Engineer: What surface of the target does this antibody Fv cover?

Analyst: The end of a helix, the loop after it and a neighbouring strand and turn, on a DUF1064 domain-containing protein from a marine sediment metagenome. Every structure and outcome here is a model's prediction, not a measurement.

Engineer: The target sequence is: MNKYGAVRTFSALCGRQFDSKAEMRRAEELALMEKGDLIMDLEYQVKFVLCAKPRITITVDFKYYDCEKRLKVHEDVKGILTRDFRTKMAWLEQLHGIQVILSGNQDKLWKGY

The starting binder is: VH: EVQLVESGGGLVQPGGSLRLSCAASEFTFSIYAMSWVRQAPGKGLEWVSVIYPTGRTEYADSVKGRFTISRDNSKNTLYLQMNSLRAEDTGVYYCARNEKRVFIYWGQGTLVTVSS VL: DIQMTQSPSSLSASVGDRVTITCQASQDISNYLNWYQQKPGKAPKLLIFDATSLQTGVPSRFSASGSGTDFTFTISSLQPEDIATYYCHQSLDLPFTFGQGTRLEIK

Computed backbone of the complex, before any changes:
């Protein structure tokens, strides 16, 4: 059980553990979409270094290519949206131009980061 | 094991129409993209069309506007409606299941001959 | 469209020979390159995917290498059952395209 009480779960479809059931359900949806050729290059737990000294990183739950929209997607399943995570998302966008999509409400991009 | 069986090929005159079917079994048809790939006599392979689980379709330029790919998930069947057929459409038409954009499973093919 | 140029168009070799077929893409396709074997009267069979990965059940005498634009397919020791036409296939973008094929015969 992690710091926030989320239950780690194993997915046979994805062949790995996830930190929560919500993350696992989304991962399985994405894996089926990859199987159906709707997306490609699905990656889990993608880490970016924001600063080398002191070492500061952000880990995004998923990265994939949307084959219809022809663009890369970085996606994180929202359980608890901490101030730290919001800061790191804004930092990631400033450094790399990457805007993280928050799952569970795809209509509401996080604008304040 | 995955099975794909094409049918509906035959001899047709230029300008005619033909409908191909591909019966699928031994897998969950509805979650896979499905393609048609054709081969002219003595020639190489040519991808023709794909239909995705969402129903979205894509076509090679050589058939766009003349061919229509469709699927009926309740019957586990893929279709290719071919209209305004030309001599250059002659060939063996294969049904294939897309697997991460690669074709592992193929049917036996059905021959389409477009000739006067 | 991404064009795939395959060489040679035909090849004659003896049992036991090392056979090499090449495939060149008109643009960078990373590792989205696959190899198929087609025997007369049969559907194609996937041998290699993602440029270098051997499909399950394919004998180890088959191998492949390359990335970007230049790709190579090799049979280390030709067997009589390897008589077929071989195709490369790019799976990066639609339309998916194939090389024109290499017809392999035994002397």
């Amino acid at each position: 059980m992690n710091k926030y009480g989320a239950v780690r779960t194993f997915s046979a479809l994805c062949g790995r553990q996830f930190d929560s059931k919500a993350e696992m359900r989304r991962a399985e949806e994405l894996a089926l979409m990859e199987k159906g050729d709707l997306i490609m290059d699905l990656e889990y737990q993608v880490k970016f270094v924001l600063c080398a000294k002191p070492r500061i990183t952000i880990t995004v739950d998923f990265k994939y290519y949307d084959c219809e929209k022809r663009l890369k997607v970085h996606e994180d399943v929202k359980g608890i949206l901490t101030r730290d995570f919001r800061t790191k998302m804004a930092w990631l966008e400033q450094l790399h131009g990457i805007q993280v999509i928050l799952s569970g409400n795809q209509d509401k991009l996080w604008k304040g980061y | 094991e995955v099975q794909l069986v094409e049918s509906g090929g035959g001899l047709v005159q230029p300008g005619g129409s033909l409908r191909l079917s591909c019966a699928a079994s031994e897998f969950t048809f509805s979650i896979y993209a499905m393609s048609w790939v054709r081969q002219a006599p003595g020639k190489g392979l040519e991808w023709v069309s794909v239909i995705y689980p969402t129903g979205r379709t894509e076509y090679a330029d050589s058939v766009k506007g003349r061919f229509t790919i469709s699927r009926d998930n309740s019957k586990n069947t893929l279709y290719l409606q071919m209209n305004s057929l030309r001599a250059e459409d002659t060939g063996v038409y294969y049904c294939a299941r897309n697997e991460k954009r690669v074709f592992i499973y193929w049917g036996q093919g059905t021959l389409v001959t477009v000739s006067s | 469209d991404i064009q795939m140029t395959q060489s040679p168009s035909s090849l004659s070799a003896s049992v036991g020979d090392r056979v090499t077929i090449t495939c060149q893409a008109s643009q960078d396709i990373s590792n989205y390159l696959n190899w198929y074997q087609q025997k007369p009267g049969k559907a194609p069979k996937l041998l290699i995917f993602d440029a270098t990965s051997l499909q399950t059940g394919v004998p180890s005498r088959f191998s492949a290498s390359g990335s970007g634009t230049d790709f190579t397919f090799t049979i280390s020791s030709l067997q009589p059952e390897d008589i077929a036409t071989y195709y490369c296939h790019q799976s990066l973008d639609l339309p998916f395209t194939f090389g024109q094929g290499t017809r392999l015969e035994i002397k």

Numbering is sequential along each chain. H: and L: mark the heavy and light chains, and unprefixed residues are the target's. Each mutant is built on the best design so far, the template.

In CDR-H1, H:Y32 grazes K35 and G36, and H:A33 rests against D37. Is H:Y32→F with H:A33→N predicted to bind better?

Analyst: No, predicted binding is far worse. The model finds no reliable placement. Asparagine may crowd D37, but the lost tyrosine hydroxyl could also matter.

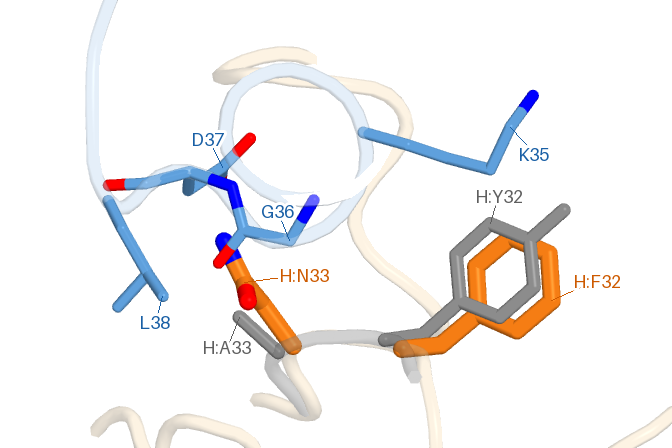
H:Y32→F and H:A33→N on the template's pose near K35, G36, D37 and L38, with old side chains gray, new ones orange and target residues blue. Here and below, any dashes link polar atoms that lie close in one sampled model; the text goes by what most predictions agree on, which may be fewer bonds.

Engineer: L:S30, in CDR-L1, has no steady target contact. True or false: L:S30→I changes predicted binding very little.

Analyst: False; predicted binding deteriorates. Isoleucine makes no steady contact either, so the contacts don't explain the loss.

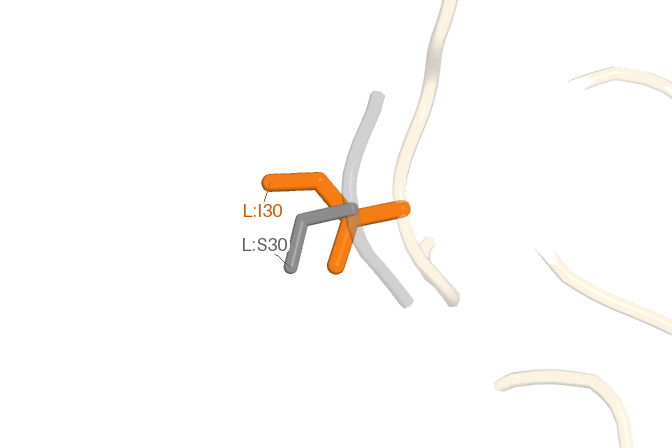
L:S30→I, with no target residue close enough to draw.

Engineer: H:A33 rests on D37, and H:N98 in CDR-H3 hydrogen-bonds to it. What would you expect from H:A33→G with H:N98→K?

Analyst: Expect weaker binding, likely. Lysine forms a salt bridge with D37, but glycine loses its contact and the binder shifts. In CDR-H2, H:Y52 and H:T54 leave L38, and H:P53 leaves G36. H:Y52 now touches G36 and hydrogen-bonds to D37, while H:R56 bonds to the G36 backbone. The new polar contacts apparently don't repay the lost packing.

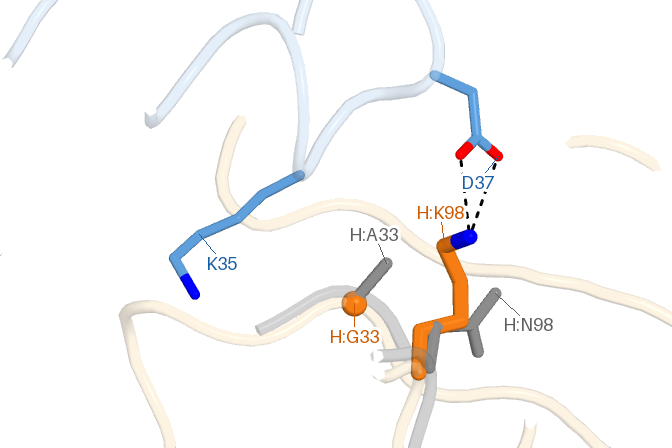
H:A33→G and H:N98→K near K35 and D37, with the template laid onto the mutant's pose.

Engineer: H:R101, in CDR-H3, lies against M40 and hydrogen-bonds to D37 through its own backbone. Good or bad for predicted binding: H:R101→S?

Analyst: Bad, and the model cannot settle on a pose. Serine keeps the backbone group, so the loss probably comes from the side chain: arginine's long stem can cover a methionine, and its charge suits this acidic surface.

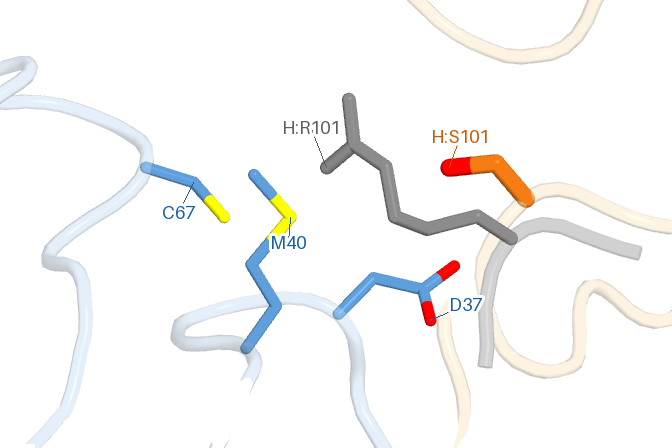
H:R101→S beside D37, M40 and C67.

Engineer: H:R56 packs against E68 and forms a salt bridge with it. Does H:R56→F make the modelled binder stick better?

Analyst: No, it makes predicted binding worse, with no dependable pose. Phenylalanine offers bulk but nothing to pair with a carboxylate, so the charge likely matters.

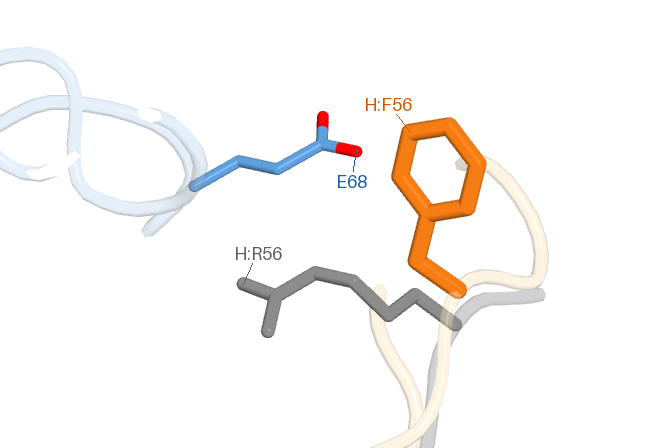
H:R56→F beside E68.

Engineer: H:P53 sits against G36, and L:Y32 in CDR-L1 hydrogen-bonds to D41. True or false: H:P53→T with L:Y32→N changes predicted binding very little.

Analyst: False; it drops sharply, and the placement becomes uncertain. Threonine may loosen a loop that proline holds in shape, and asparagine may fall short of D41. Either could be responsible.

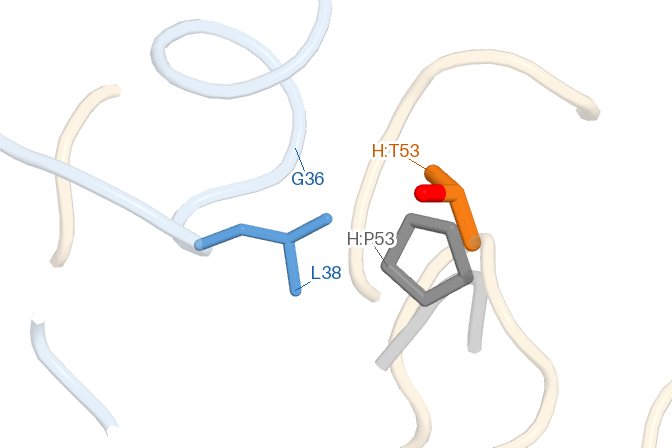
H:P53→T beside G36 and L38.

Engineer: H:K100, in CDR-H3, touches E34 and makes a backbone hydrogen bond to D37. L:L94, in CDR-L3, has no steady contact. What would you expect from H:K100→Y with L:L94→I?

Analyst: Expect stronger binding, probably. Tyrosine keeps the backbone bond and covers both E34 and K35, isoleucine just brushes R70, and H:R101 now packs against D37. A broad ring plausibly suits the carbon stems of those helix side chains, though neither change is tested alone. This mutant becomes the template.

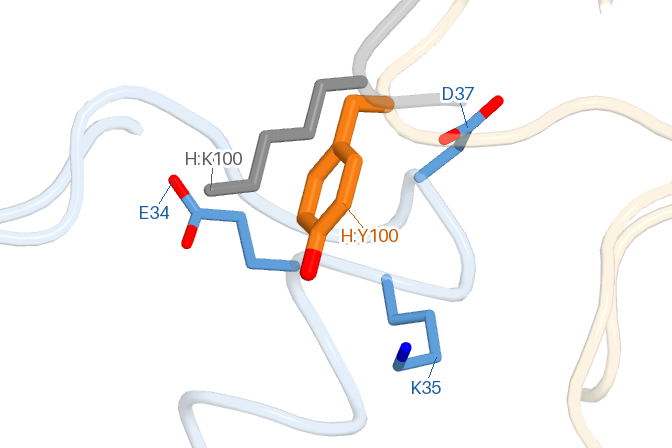
H:K100→Y beside E34, K35 and D37.

Engineer: H:R56 pairs with E68 in this template too. Good or bad for predicted binding: H:R56→P?

Analyst: Very bad, with no trustworthy pose. Like phenylalanine, proline gives up the salt bridge, and it may also distort the CDR-H2 backbone.

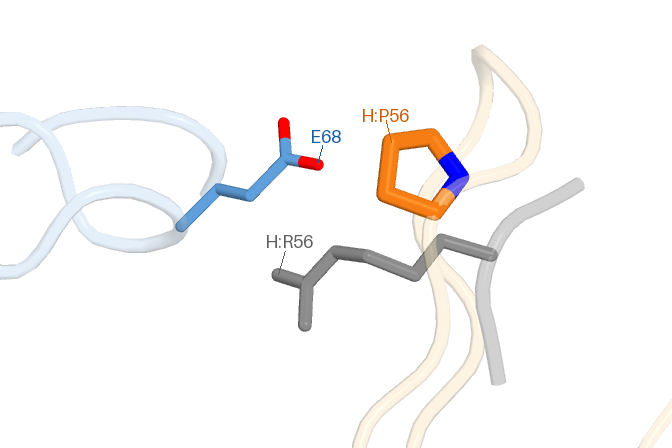
H:R56→P beside E68.

Engineer: L:Y32 now lies against M40 as well as hydrogen-bonding to D41. Is L:Y32→K predicted to make the binder stick better?

Analyst: Yes, it improves predicted binding. Lysine forms a salt bridge with D41 while giving up the M40 contact, and H:R101 gains a contact with C67. A long, positive side chain seems to suit this aspartate better than a neutral hydroxyl does. The template takes on L:K32.

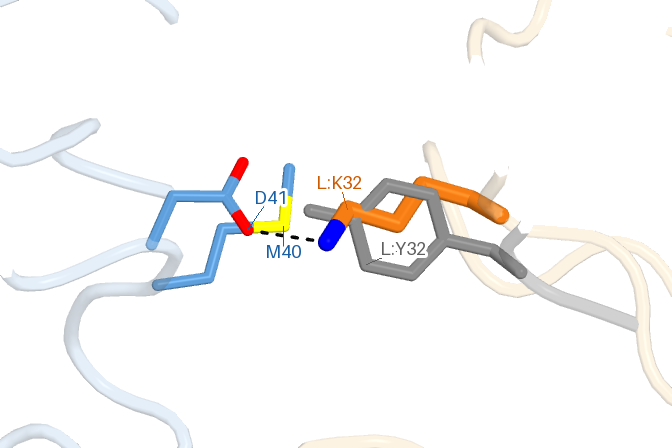
L:Y32→K beside M40 and D41.

Engineer: H:R101 now spans D37, M40 and C67, alongside its backbone bond to D37. True or false: H:R101→T changes predicted binding very little.

Analyst: False; predicted binding deteriorates badly, and no clear pose emerges. Like serine, threonine is uncharged and probably too short to span those residues.

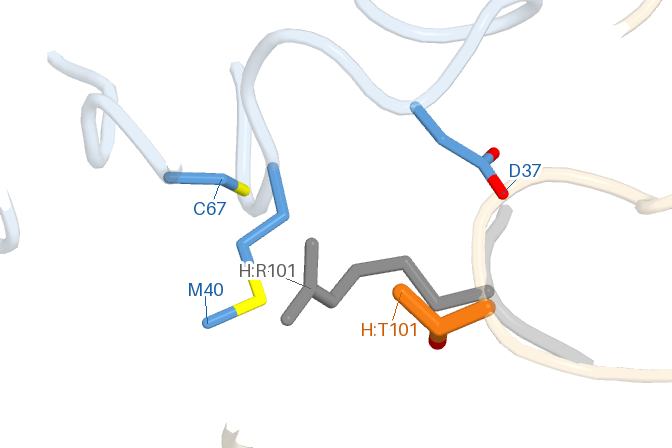
H:R101→T on the template's pose, near D37, M40 and C67.

Engineer: H:P53 meets G36, while H:Y100 covers E34 and K35 and bonds to D37 through its backbone. What would you expect from H:P53→E with H:Y100→L?

Analyst: Expect much weaker binding, with the placement unresolved. Glutamate brings negative charge toward an acidic loop, and leucine lacks the ring's flat face. Both are plausible causes, and this pair can't separate them.

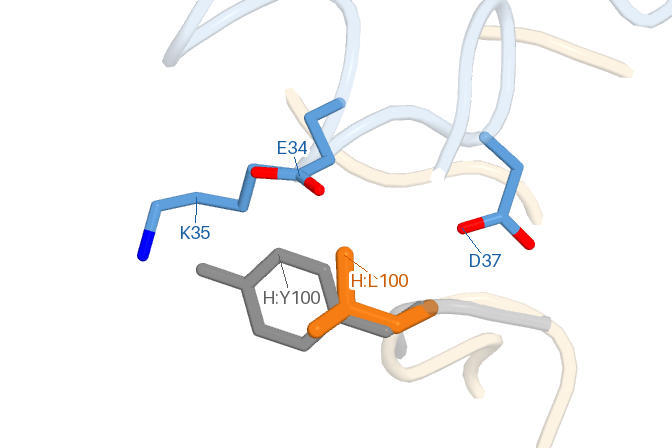
H:Y100→L on the template's pose, near E34, K35 and D37.

Engineer: H:N98 hydrogen-bonds to D37. Good or bad for predicted binding: H:N98→R on its own?

Analyst: Bad. Yet arginine packs against D37 and forms a salt bridge, and H:E99 gains another with K35, so the contacts alone don't explain it. Together with the earlier lysine mutant, this suggests that a compact, neutral donor fits here better than a long cation.

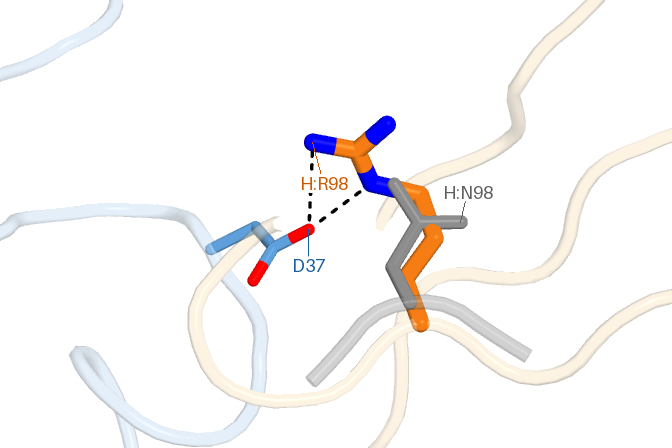
H:N98→R beside D37.

Engineer: H:R101 still contacts D37, M40 and C67. Does H:R101→E make the modelled binder stick better?

Analyst: No, it makes predicted binding far worse and leaves no convincing pose. Glutamate is longer than serine or threonine, but it brings a negative charge toward D37, which probably repels it.

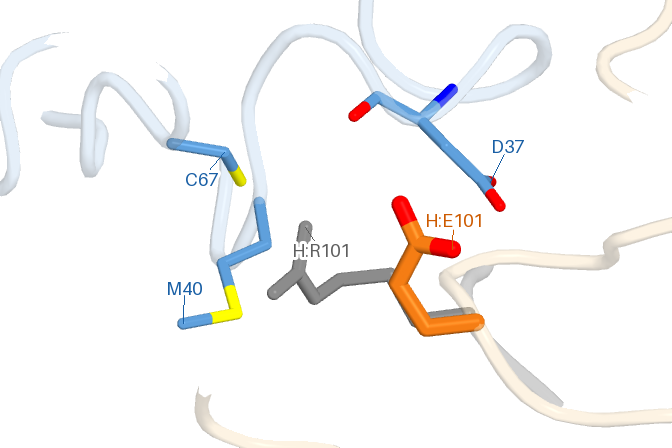
H:R101→E on the template's pose, near D37, M40 and C67.

Engineer: H:N98 and H:R101 both hydrogen-bond to D37, and the arginine also reaches M40 and C67. True or false: H:N98→Y with H:R101→I changes predicted binding very little.

Analyst: False; it falls steeply, and the model cannot place the binder reliably. Tyrosine may crowd D37, while isoleucine, though hydrophobic enough for M40, lacks arginine's reach and charge. The earlier results suggest that losing the arginine could be enough.

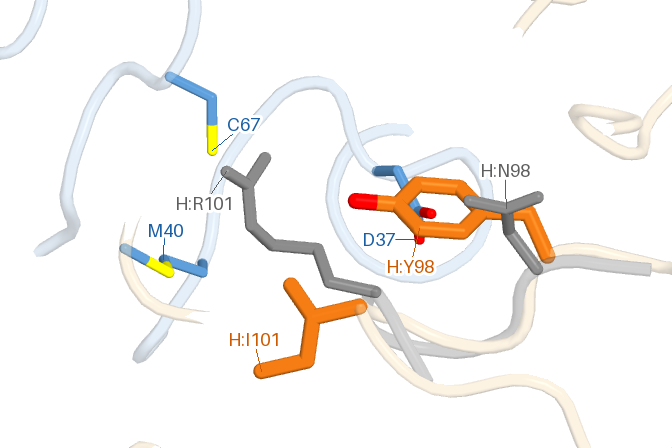
H:N98→Y and H:R101→I on the template's pose, near D37, M40 and C67.

Engineer: H:I104, in CDR-H3, has no steady contact, and L:L92, in CDR-L3, only grazes M40. What would you expect from H:I104→A with L:L92→Y?

Analyst: Expect stronger binding, probably. Tyrosine settles against M40, L:K32 now touches it too, and H:R101 adds a hydrogen bond to the D37 backbone. Aromatic rings pack well on methionine, which may explain the gain. Alanine makes no steady contact, but an indirect effect on its loop remains possible. Both changes enter the template.

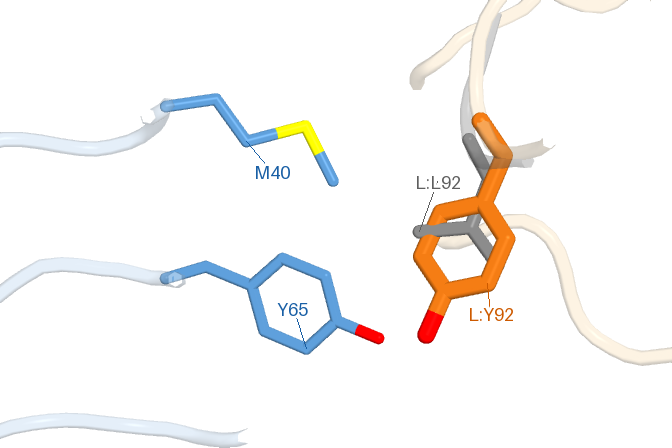
L:L92→Y beside M40 and Y65.

Engineer: H:N98 hydrogen-bonds to D37, as does the backbone of H:Y100, whose ring covers E34 and K35. Good or bad for predicted binding: H:N98→D with H:Y100→P?

Analyst: Very bad, and no pose is credible. Aspartate sets like charge against D37, while proline removes both the ring and the backbone NH that could donate to it. Either could undo the grip on this residue.

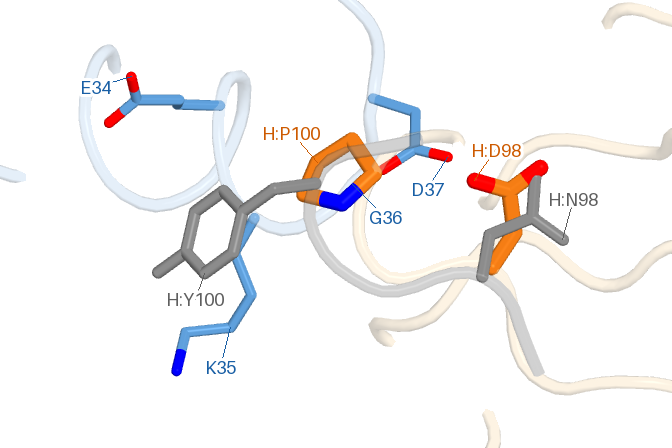
H:N98→D and H:Y100→P on the template's pose, near E34, K35, G36 and D37.

Engineer: L:K32 and L:Y92 both lie against M40, and the lysine pairs with D41. Is L:K32→N with L:Y92→H predicted to bind better?

Analyst: No, predicted binding is far worse. Neither new residue holds a steady contact. H:R101 also loses C67 and its bond to the D37 backbone, and L:D93 stops packing against R70. The smaller side chains probably fall short of the target and loosen their neighbours, though their separate shares are unknown.

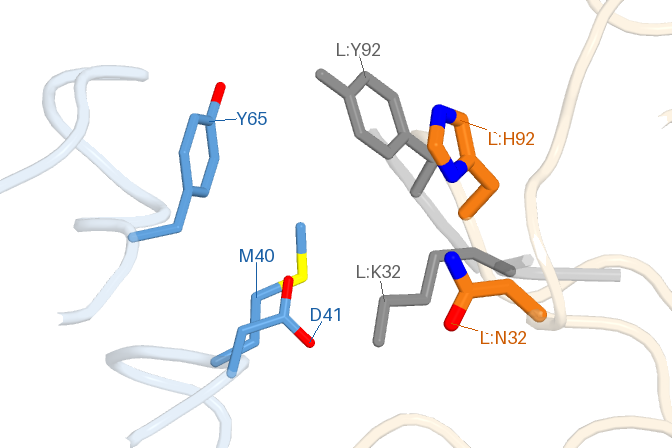
L:K32→N and L:Y92→H near M40, D41 and Y65.

Engineer: H:I31, in CDR-H1, grazes K35 and G36. L:D93, in CDR-L3, packs against R70 and forms a salt bridge with it. True or false: H:I31→R with L:D93→N changes predicted binding very little.

Analyst: False; predicted binding deteriorates. Arginine reaches the target's L32, but asparagine only skims Y65 and R70, and H:R101 loses its bond to the D37 backbone. The missing salt bridge is a likely cause, although the arginine may contribute.

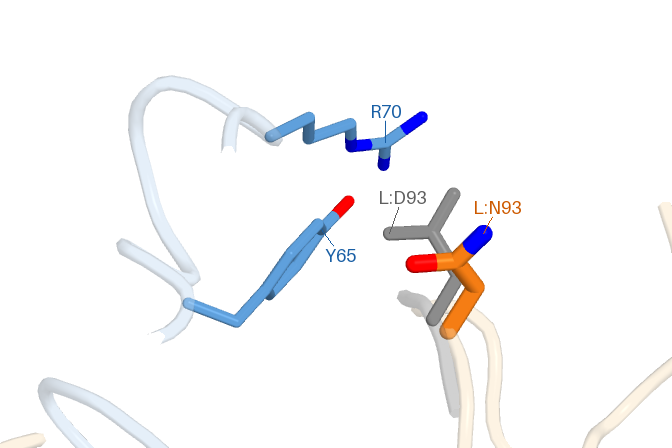
L:D93→N beside Y65 and R70.

Engineer: Which design comes out best overall?

Analyst: The template carrying H:K100→Y, H:I104→A, L:Y32→K, L:L92→Y and L:L94→I. It is predicted to bind far better than the starting design, with moderate confidence in the modelled interface.

Its sequence is: VH: EVQLVESGGGLVQPGGSLRLSCAASEFTFSIYAMSWVRQAPGKGLEWVSVIYPTGRTEYADSVKGRFTISRDNSKNTLYLQMNSLRAEDTGVYYCARNEYRVFAYWGQGTLVTVSS VL: DIQMTQSPSSLSASVGDRVTITCQASQDISNKLNWYQQKPGKAPKLLIFDATSLQTGVPSRFSASGSGTDFTFTISSLQPEDIATYYCHQSYDIPFTFGQGTRLEIK

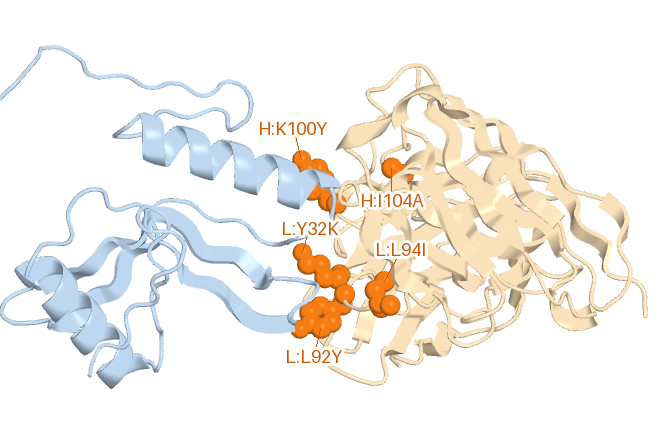
The whole final complex, with the target pale blue, the binder pale orange and the side chains that differ from the start as orange spheres.

Engineer: So what does this target want from a binder?

Analyst: The predictions favor a close fit around D37, using small H:A33, neutral H:N98 and the backbone of H:Y100 and H:R101. The arginine side chain of H:R101 also spans M40 and C67, and every replacement tried is predicted to weaken binding.

Around that centre, they favor complementary charges: H:R56 for E68, L:K32 for D41 and, less certainly, L:D93 for R70. Rings appear to suit H:100, over E34 and K35, and L:92, over M40, although each arrives with a second change. H:Y52, H:P53 and H:T54 complete the cover of G36 through L38.

The predictions argue against acidic residues near D37, long or bulky side chains at H:98, proline at H:56 or H:100, and shortening the residues that reach M40 and D41. An extra salt bridge is not enough, since it seems to help only where the side chain also fits.